The starting design was an 84-residue minibinder against a DUF1877 domain-containing protein from Actinomycetes.

Target: MVEEVEEAWDEPRVCELDKAWDALHRCLTDGRLQFGNGEFPLSHAILGGRPLLEGEDYVVCHLEPVEVRAVAEALAGVDEAWLRRRYAELEFEDYEGFRGEDDLAYTVCFLPDLREFYRRAAEQGQAVVFTVDQ

Starting design: MDIREFIRLFARWWLRLVEEEEEEDASAPEDYARRWRAFIMYLPELDEEELEIFVEEIEKFHKEKKKKKKKKKKKKKKKKKKKR

This is the structural model for those sequences.
Amino acid sequence: MVEEVEEAWDEPRVCELDKAWDALHRCLTDGRLQFGNGEFPLSHAILGGRPLLEGEDYVVCHLEPVEVRAVAEALAGVDEAWLRRRYAELEFEDYEGFRGEDDLAYTVCFLPDLREFYRRAAEQGQAVVFTVDQ
Amino acid sequence: MDIREFIRLFARWWLRLVEEEEEEDASAPEDYARRWRAFIMYLPELDEEELEIFVEEIEKFHKEKKKKKKKKKKKKKKKKKKKR
């Protein structure tokens, strides 16, 4: 029913990335915050896929189920050590966060939920929408 | 269920989620000039027509959210929700 759809959109269907999406995308790609950079499938976990909306204050991207499965598979190999290594290796052009251990720990905090989100979406044959706004 | 109704319910839930995160901003490590916040969600695959409707509703909600933010000048600290 309609009200049950509202309940079905609880926390398991959504993964909050807050401000960590920036550093996460950079770590999963080539270090730049750029739409479509890096290599599929990791490039599509955050800021990739098909752009649906690009405004001055927001971006919306969409992944088809086949892309979601590929991303989920790739993310299964991404753990905390992997992410910390990429953070240290890469230079973050025009990064507005304050680089350091606090920022890295903050960024890493979101990784387990992101992996589980993609695993669950892929398991259920779902599409994904990424959105960021100011 | 009708796709338009689904999209409206989703957008209402989305707006509520965004408002709650603004109240929880104290957990962010640092708050620079850029204040972009993101989340991702999964949903059934939509065909092109359904995707167009989705885009229209999302754009409408972004416009409403922007106006709501400007009205909320004296944003007050609020009770928090638990987070993991």
């Amino acid at each position: 029913m309609v009200e049950e759809v509202e309940e079905a959109w609880d926390e398991p269907r959504v993964c909050e990335l807050d401000k960590a999406w920036d550093a996460l995308h950079r770590c999963l790609t080539d270090g730049r915050l750029q739409f479509g950079n890096g290599e599929f499938p990791l490039s599509h976990a955050i800021l990739g896929g098909r752009p649906l909306l690009e405004g001055e204050d927001y971006v919306v991207c969409h992944l088809e189920p086949v892309e979601v499965r590929a991303v989920a598979e790739a993310l299964a190999g991404v753990d905390e050590a992997w992410l910390r290594r990429r953070y240290a290796e890469l230079e973050f052009e025009d990064y507005e966060g304050f680089r350091g251990e606090d920022d890295l720990a903050y960024t890493v905090c979101f990784l387990p939920d992101l992996r589980e989100f993609y695993r669950r979406a892929a398991e259920q044959g779902q599409a994904v929408v990424f959105t960021v706004d100011q | 269920m009708d796709i338009r109704e689904f999209i409206r319910l989703f957008a209402r839930w989305w707006l509520r989620l965004v408002e709650e995160e603004e109240e929880e901003d104290a957990s962010a490590p640092e708050d620079y000039a850029r204040r972009w916040r993101a989340f991702i969600m999964y949903l059934p695959e939509l065909d092109e027509e359904e995707l167009e409707i989705f885009v229209e509703e999302i754009e409408k909600f972004h416009k409403e959210k922007k106006k709501k933010k400007k009205k909320k000048k004296k944003k007050k600290k609020k009770k928090k929700k638990k987070k993991r």

All structures and binding effects described here were computed, and however plausible, they remain predictions.

The binder's single strand, Arg37 to Leu43, lay between two target strands, hydrogen-bonding to the backbone along Arg13 to Asp18 and Ala127 to Asp133. Its first helix rested against the target's Trp9 and Val14, and its second crossed the target's Leu52 and Leu53. Each candidate was made by mutating the incumbent, the best binder so far.

## Candidate 1: Y32H/V55Q

Loop residue Tyr32 grazed the target's Glu96, while Val55 in the second helix lay against the target's Leu52 and Leu53. The pair was predicted to stabilize the complex, and this candidate became the incumbent. His32 only brushed the target's Gln134, but Gln55 hydrogen-bonded to the Leu52 backbone, the likelier source of the gain.

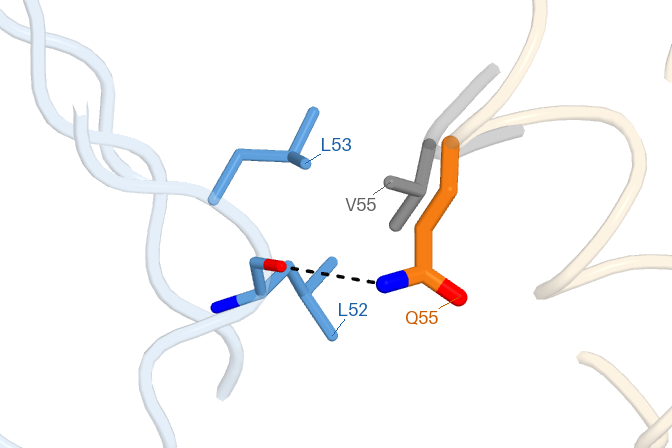
V55Q beside the target's Leu52 and Leu53, with the old side chain gray, the new one orange and target residues blue. These views use one predicted model apiece and draw its polar contacts as dashes; the text counts only contacts that most of the models share.

## Candidate 2: L9K/F10L/Y42R/I58F

Leu9 touched the target's Glu11 and Val14, Phe10 its Thr131, and Ile58 its Leu53 and Val60. Tyr42 nestled among target residues including Arg13, Phe117 and Arg120. The result was expected to be a weaker binder. Lys9 lost steady contact, and Arg42, despite new hydrogen bonds, sat near both target arginines, which probably repelled it.

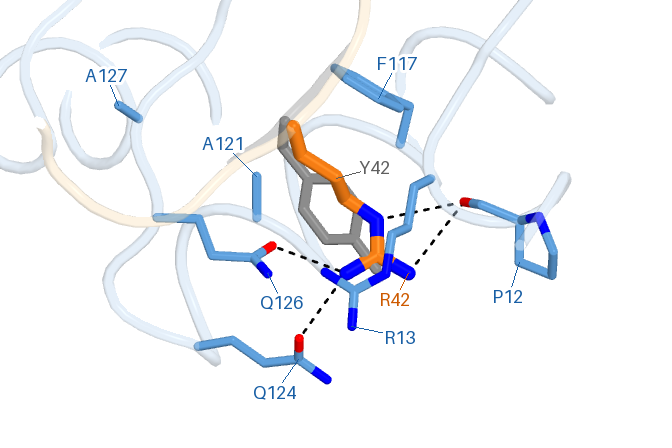
Y42R among the target's Arg13, Phe117, Gln124 and Gln126.

## Candidate 3: K68Y

Lys68, in the second helix, had no lasting contact with the target. Predicted stability was essentially unchanged, and the incumbent stayed. Tyr68 made no steady contact either, suggesting that the position lay outside the interface.

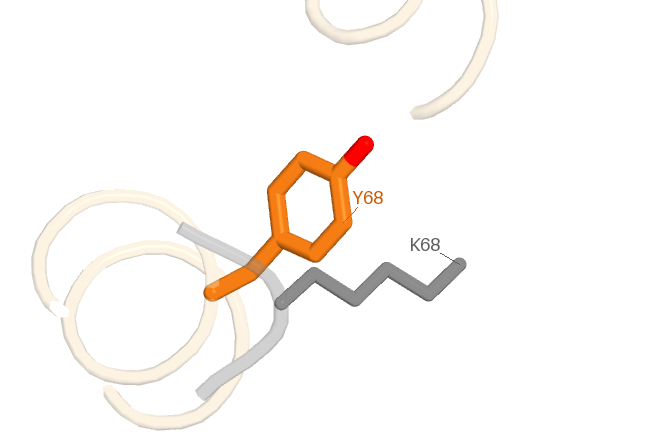
K68Y, with no target residue near enough to draw.

## Candidate 4: L9Y/F39W/Y42L/I58M

Leu9, Tyr42 and Ile58 changed again, along with strand residue Phe39, which covered the target's Val14 and Thr131. Together the mutations were predicted to destabilize the complex. Trp39 kept those contacts, but Leu42 lacked the tyrosine's hydrogen bond to the target's Gln124, and Met58 hardly reached the target. Either loss may have mattered.

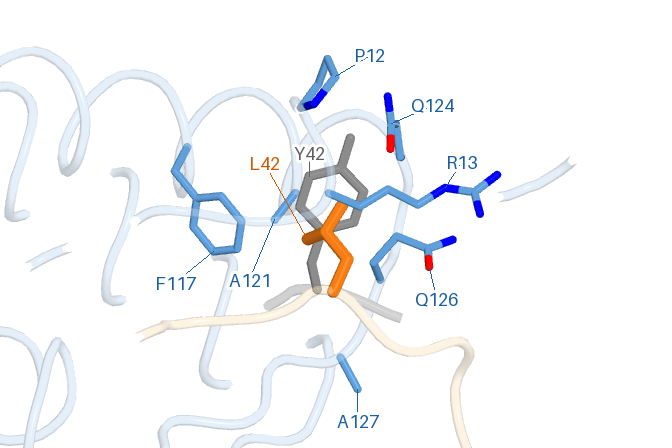
Y42L near the target's Arg13, Phe117 and Ala121.

## Candidate 5: I40Y/E59N

Ile40 pointed from the strand toward the target's Cys15, Phe117 and Phe130, and Glu59 leaned on its Leu53. This candidate was expected to be a far weaker binder. Asn59 retained that contact, while Tyr40 pushed deeper, reaching the target's Ala45, Ile46 and Leu114. The extra contacts may have reflected crowding in a pocket too small for the ring.

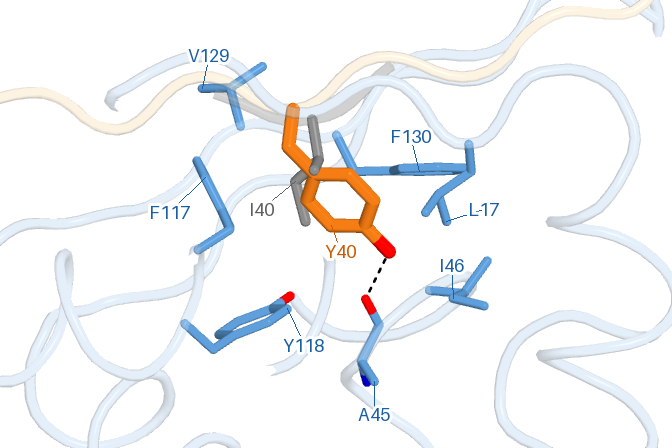
I40Y among the target's Ala45, Ile46, Phe117 and Phe130.

## Candidate 6: R16Y/E24A/M41I/I58L

Arg16 had no steady partner, Glu24 formed a salt bridge with the target's Lys19, Met41 touched its Val14, and Ile58 met its Leu53 and Val60. A weaker binder was expected. Ile41 broadened its packing and Leu58 traded the target's Leu53 for Leu52, but Ala24 could not form the salt bridge, one possible cause.

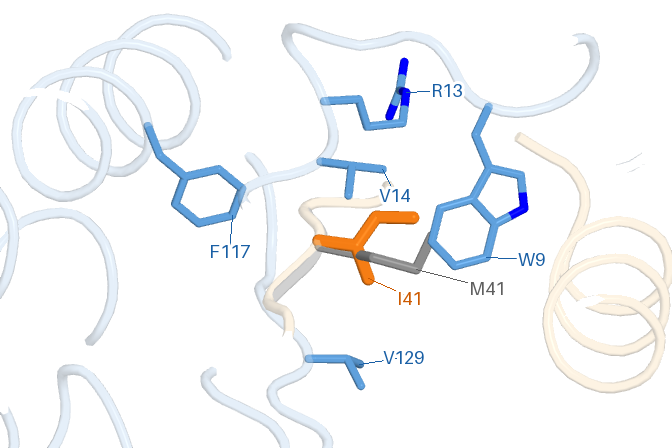
M41I beside the target's Trp9, Arg13, Val14 and Val129.

## Candidate 7: H62I

His62, in the second helix, hydrogen-bonded to the target's Asp57 and rested on its Tyr58. The mutation was predicted to destabilize the complex. Ile62 touched the target's Leu53 and Tyr58, but nonpolar packing apparently did not compensate for the lost hydrogen bond.

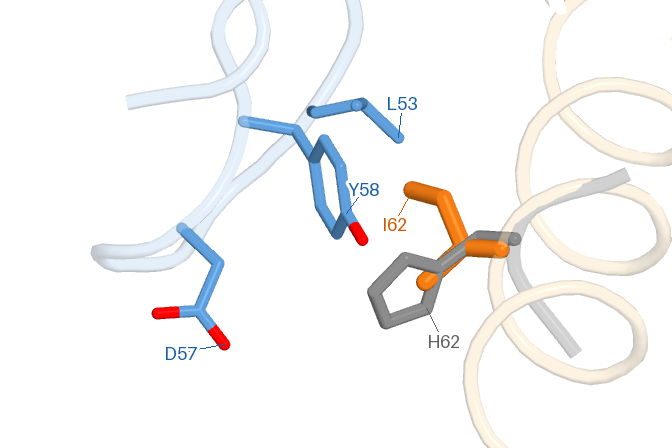
H62I near the target's Leu53, Asp57 and Tyr58.

## Candidate 8: D31I/A38H/F39Q/K65F

Asp31 made no steady contact. Ala38 fitted against the target's Trp21, Phe130 and Val132, Phe39 covered its Val14 and Thr131, and Lys65 paired with its Asp57 and Asp133. Destabilization was predicted. His38 lost the backbone-to-backbone bonds to the target's Leu17 and Asp18, Gln39 stopped packing, and Phe65 gave up both salt bridges. Any of these could have contributed.

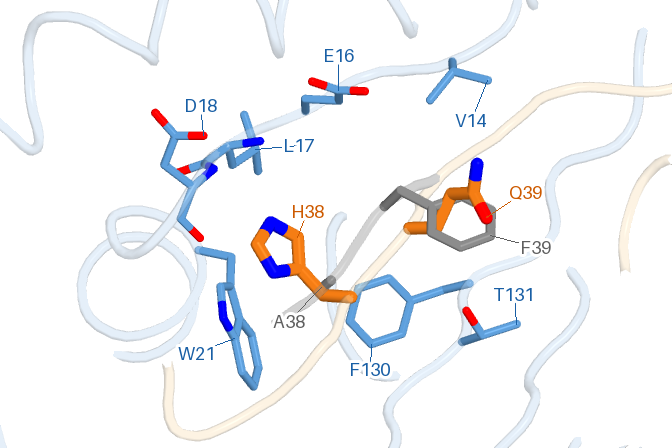
A38H/F39Q near the target's Val14, Asp18, Trp21 and Thr131.

## Candidate 9: W13N/D31K/A38W/I40F

Trp13 in the first helix touched the target's Glu11, Val14 and Glu16, and Asp31 had no partner. Ala38 and Ile40 both faced the target's Phe130. The four mutations were predicted to destabilize the complex severely. The binder shifted, Asn13 touched only the target's Trp9, and Trp38 lost the alanine's backbone pairing. Two large rings on one face of the strand were probably more than the groove could hold.

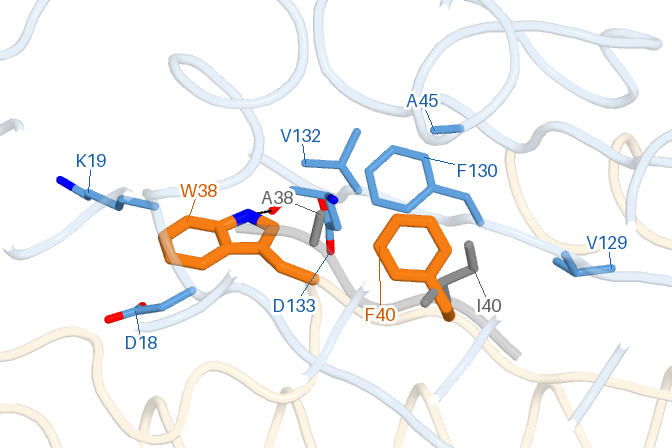
I40F/A38W near the target's Asp18, Ala45, Phe130 and Val132.

## Candidate 10: E21K/Q55F

Glu21 sat near the like-charged target Asp133 but hydrogen-bonded to the target's Gln134 backbone, as Gln55 did to that of Leu52. A much weaker binder was expected from this pair. The binder moved, with Lys21 forming a salt bridge to the target's Glu16 and Phe55 spreading over its Leu52, Leu53 and Val60. Losing both hydrogen bonds may have outweighed these gains.

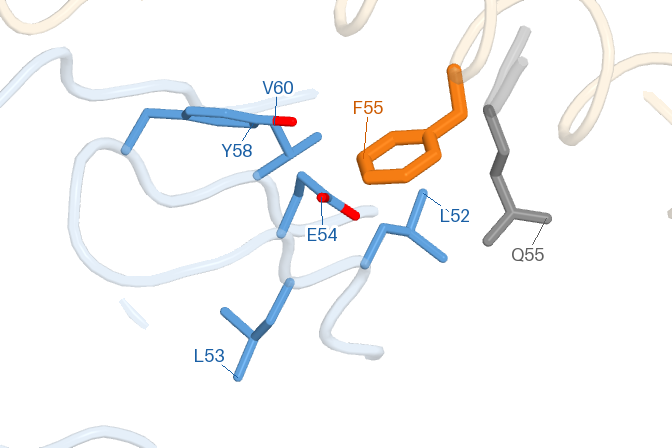
Q55F against the target's Leu52, Leu53 and Val60.

## Candidate 11: F54W

Phe54, in the second helix, packed against the target's Leu52 and Val129. This single mutation was predicted to destabilize the complex greatly. Trp54 touched the same two residues, so its contacts did not explain the result. Several first-helix contacts changed, hinting that the larger ring disturbed the binder's own packing.

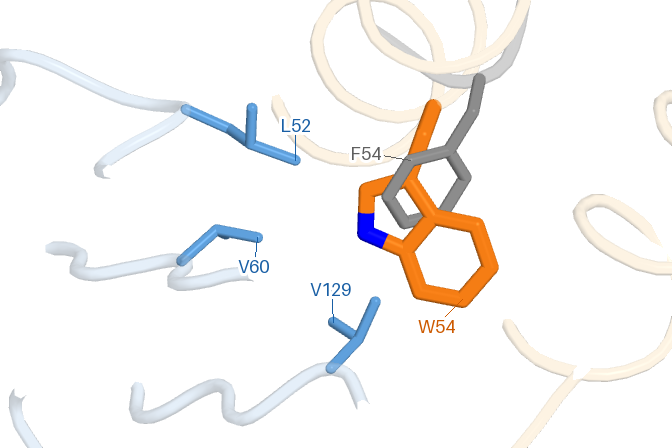
F54W beside the target's Leu52, Val60 and Val129.

## Candidate 12: F39I/I40A

Phe39 lay over the target's Val14 and Thr131, and Ile40 met its Cys15, Phe117 and Phe130. With both made smaller, the candidate was expected to be a weaker binder. Backbone pairing survived, but Ile39 no longer packed against Thr131, nor Ala40 against Cys15, which suggested an underfilled interface.

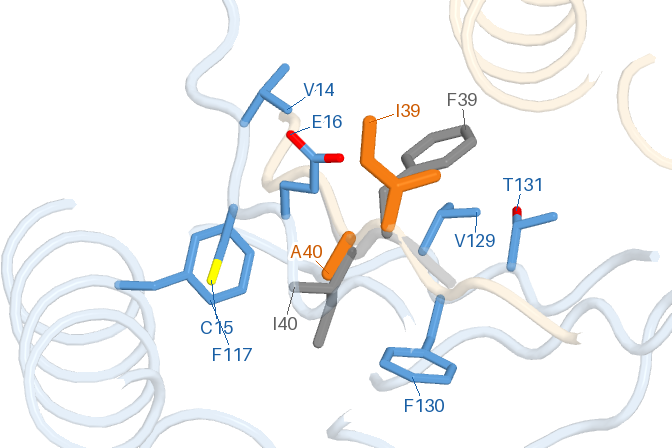
I40A/F39I near the target's Val14, Cys15, Phe117, Phe130 and Thr131.

## Candidate 13: A33V

Ala33, in the loop before the strand, touched the target's Glu96. Valine was predicted to destabilize the complex. It contacted the target's Lys19 instead, and the salt bridge between that lysine and the binder's Glu24 disappeared, perhaps because the branched side chain rearranged the loop.

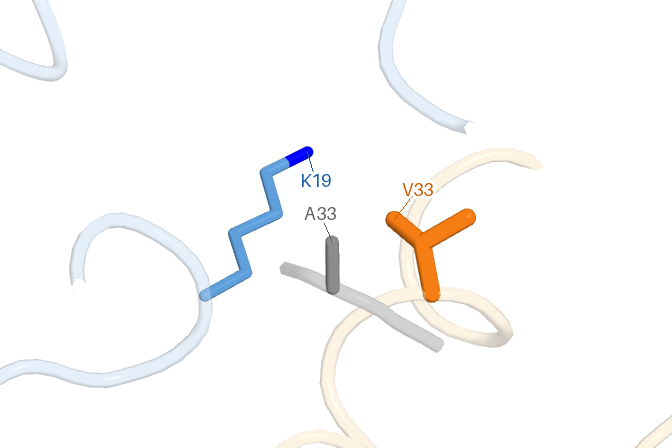
A33V near the target's Lys19, with the old binder laid onto the new pose.

## Candidate 14: L43A

Leu43 ended the strand, contacting the target's Ala127, Val128 and Val129. The mutant was expected to be a stronger binder and became the incumbent. Ala43 kept the backbone bond to Ala127 and still touched both valines. The smaller side chain may have let the first helix settle, since the binder's Phe10 now reached Val129 and its Arg12 formed a salt bridge with the target's Asp10.

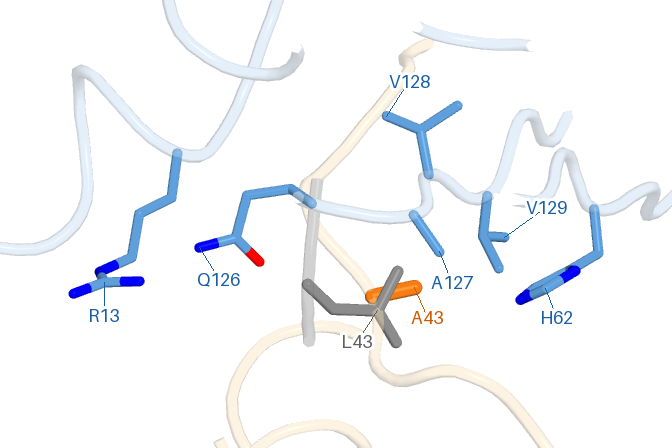
L43A beside the target's Ala127, Val128 and Val129.

## Candidate 15: F39A/K76Y

Phe39 still covered the target's Val14 and Thr131, whereas Lys76 had no steady contact. The prediction was that the pair would destabilize the complex. Tyr76 found no partner, and Ala39 kept only its backbone bond to Thr131, making the missing ring the likely cause.

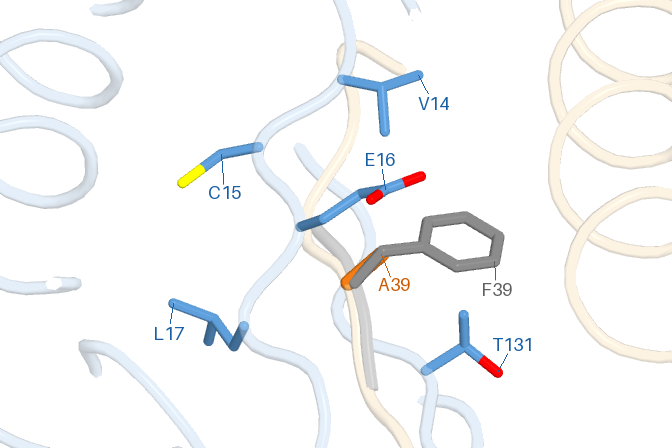
F39A near the target's Val14 and Thr131.

## Candidate 16: E20R/M41L/L51I/K68Y

Glu20, in the first helix, sat close to the target's acidic Glu16 and Asp18. Met41 touched the target's Val14, Leu51 touched its Leu52, and Lys68 had no partner. The combination was predicted to stabilize the complex and became the incumbent. Arg20 formed salt bridges with both acids, Leu41 added contact with the target's Val129, and Ile51 stayed on Leu52. Turning repulsion into attraction was the most plausible reason, though it was not tested alone.

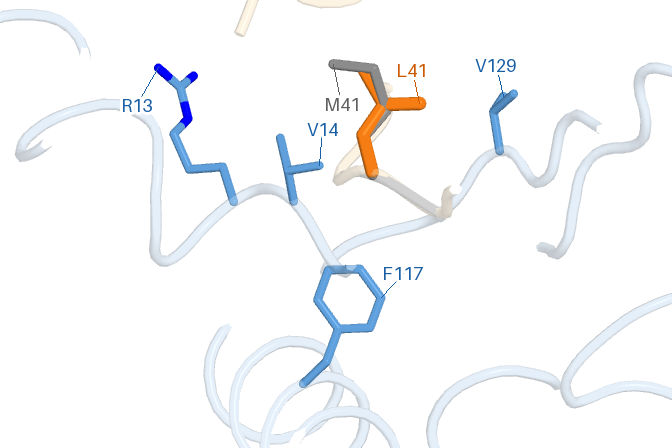
M41L beside the target's Val14 and Val129.

## The final design

Candidate 16 was the best overall, carrying E20R/Y32H/M41L/L43A/L51I/V55Q/K68Y. It was expected to be a far stronger binder than the starting design, and its interface was predicted with confidence.

Final design: MDIREFIRLFARWWLRLVEREEEEDASAPEDHARRWRAFILYAPELDEEEIEIFQEEIEKFHKEKKKYKKKKKKKKKKKKKKKR

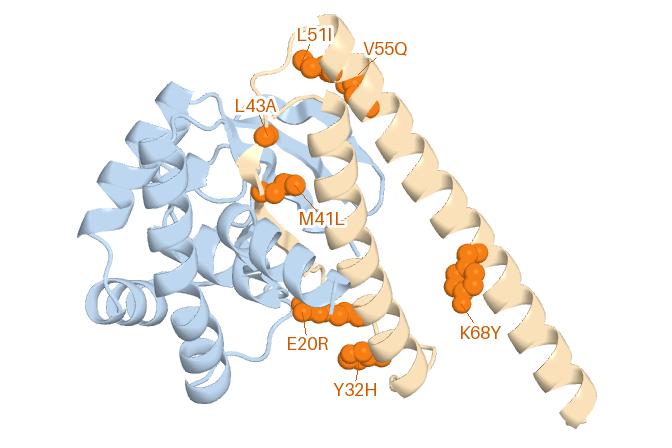
The final complex, with the target pale blue, the binder pale orange and side chains that differ from the start as orange spheres.

## What the target wants

The predictions favored a binder strand paired along both edges, with side chains sized to the groove. That meant alanine at 38, a medium aliphatic residue at 40 and phenylalanine at 39 over the target's Val14 and Thr131. Leucine was accommodated at 41, tyrosine suited the target's Phe117 and Gln124 at 42, and alanine outperformed leucine at 43. Apart from position 43, these preferences came from combined mutations.

Around the strand, the predictions favored complementary polar groups on the binder: Arg20 facing the target's Glu16 and Asp18, Glu24 facing its Lys19, Gln55 at its Leu52 backbone, and His62 and Lys65 near its Asp133. Binder Phe54 and Ile58 supplied nonpolar packing around the target's Leu52 and Leu53.

The changes to avoid were large rings at binder positions 38 and 40, tryptophan at 54, valine at 33, positive charge at 42, and nonpolar replacements for side chains that already made hydrogen bonds or salt bridges.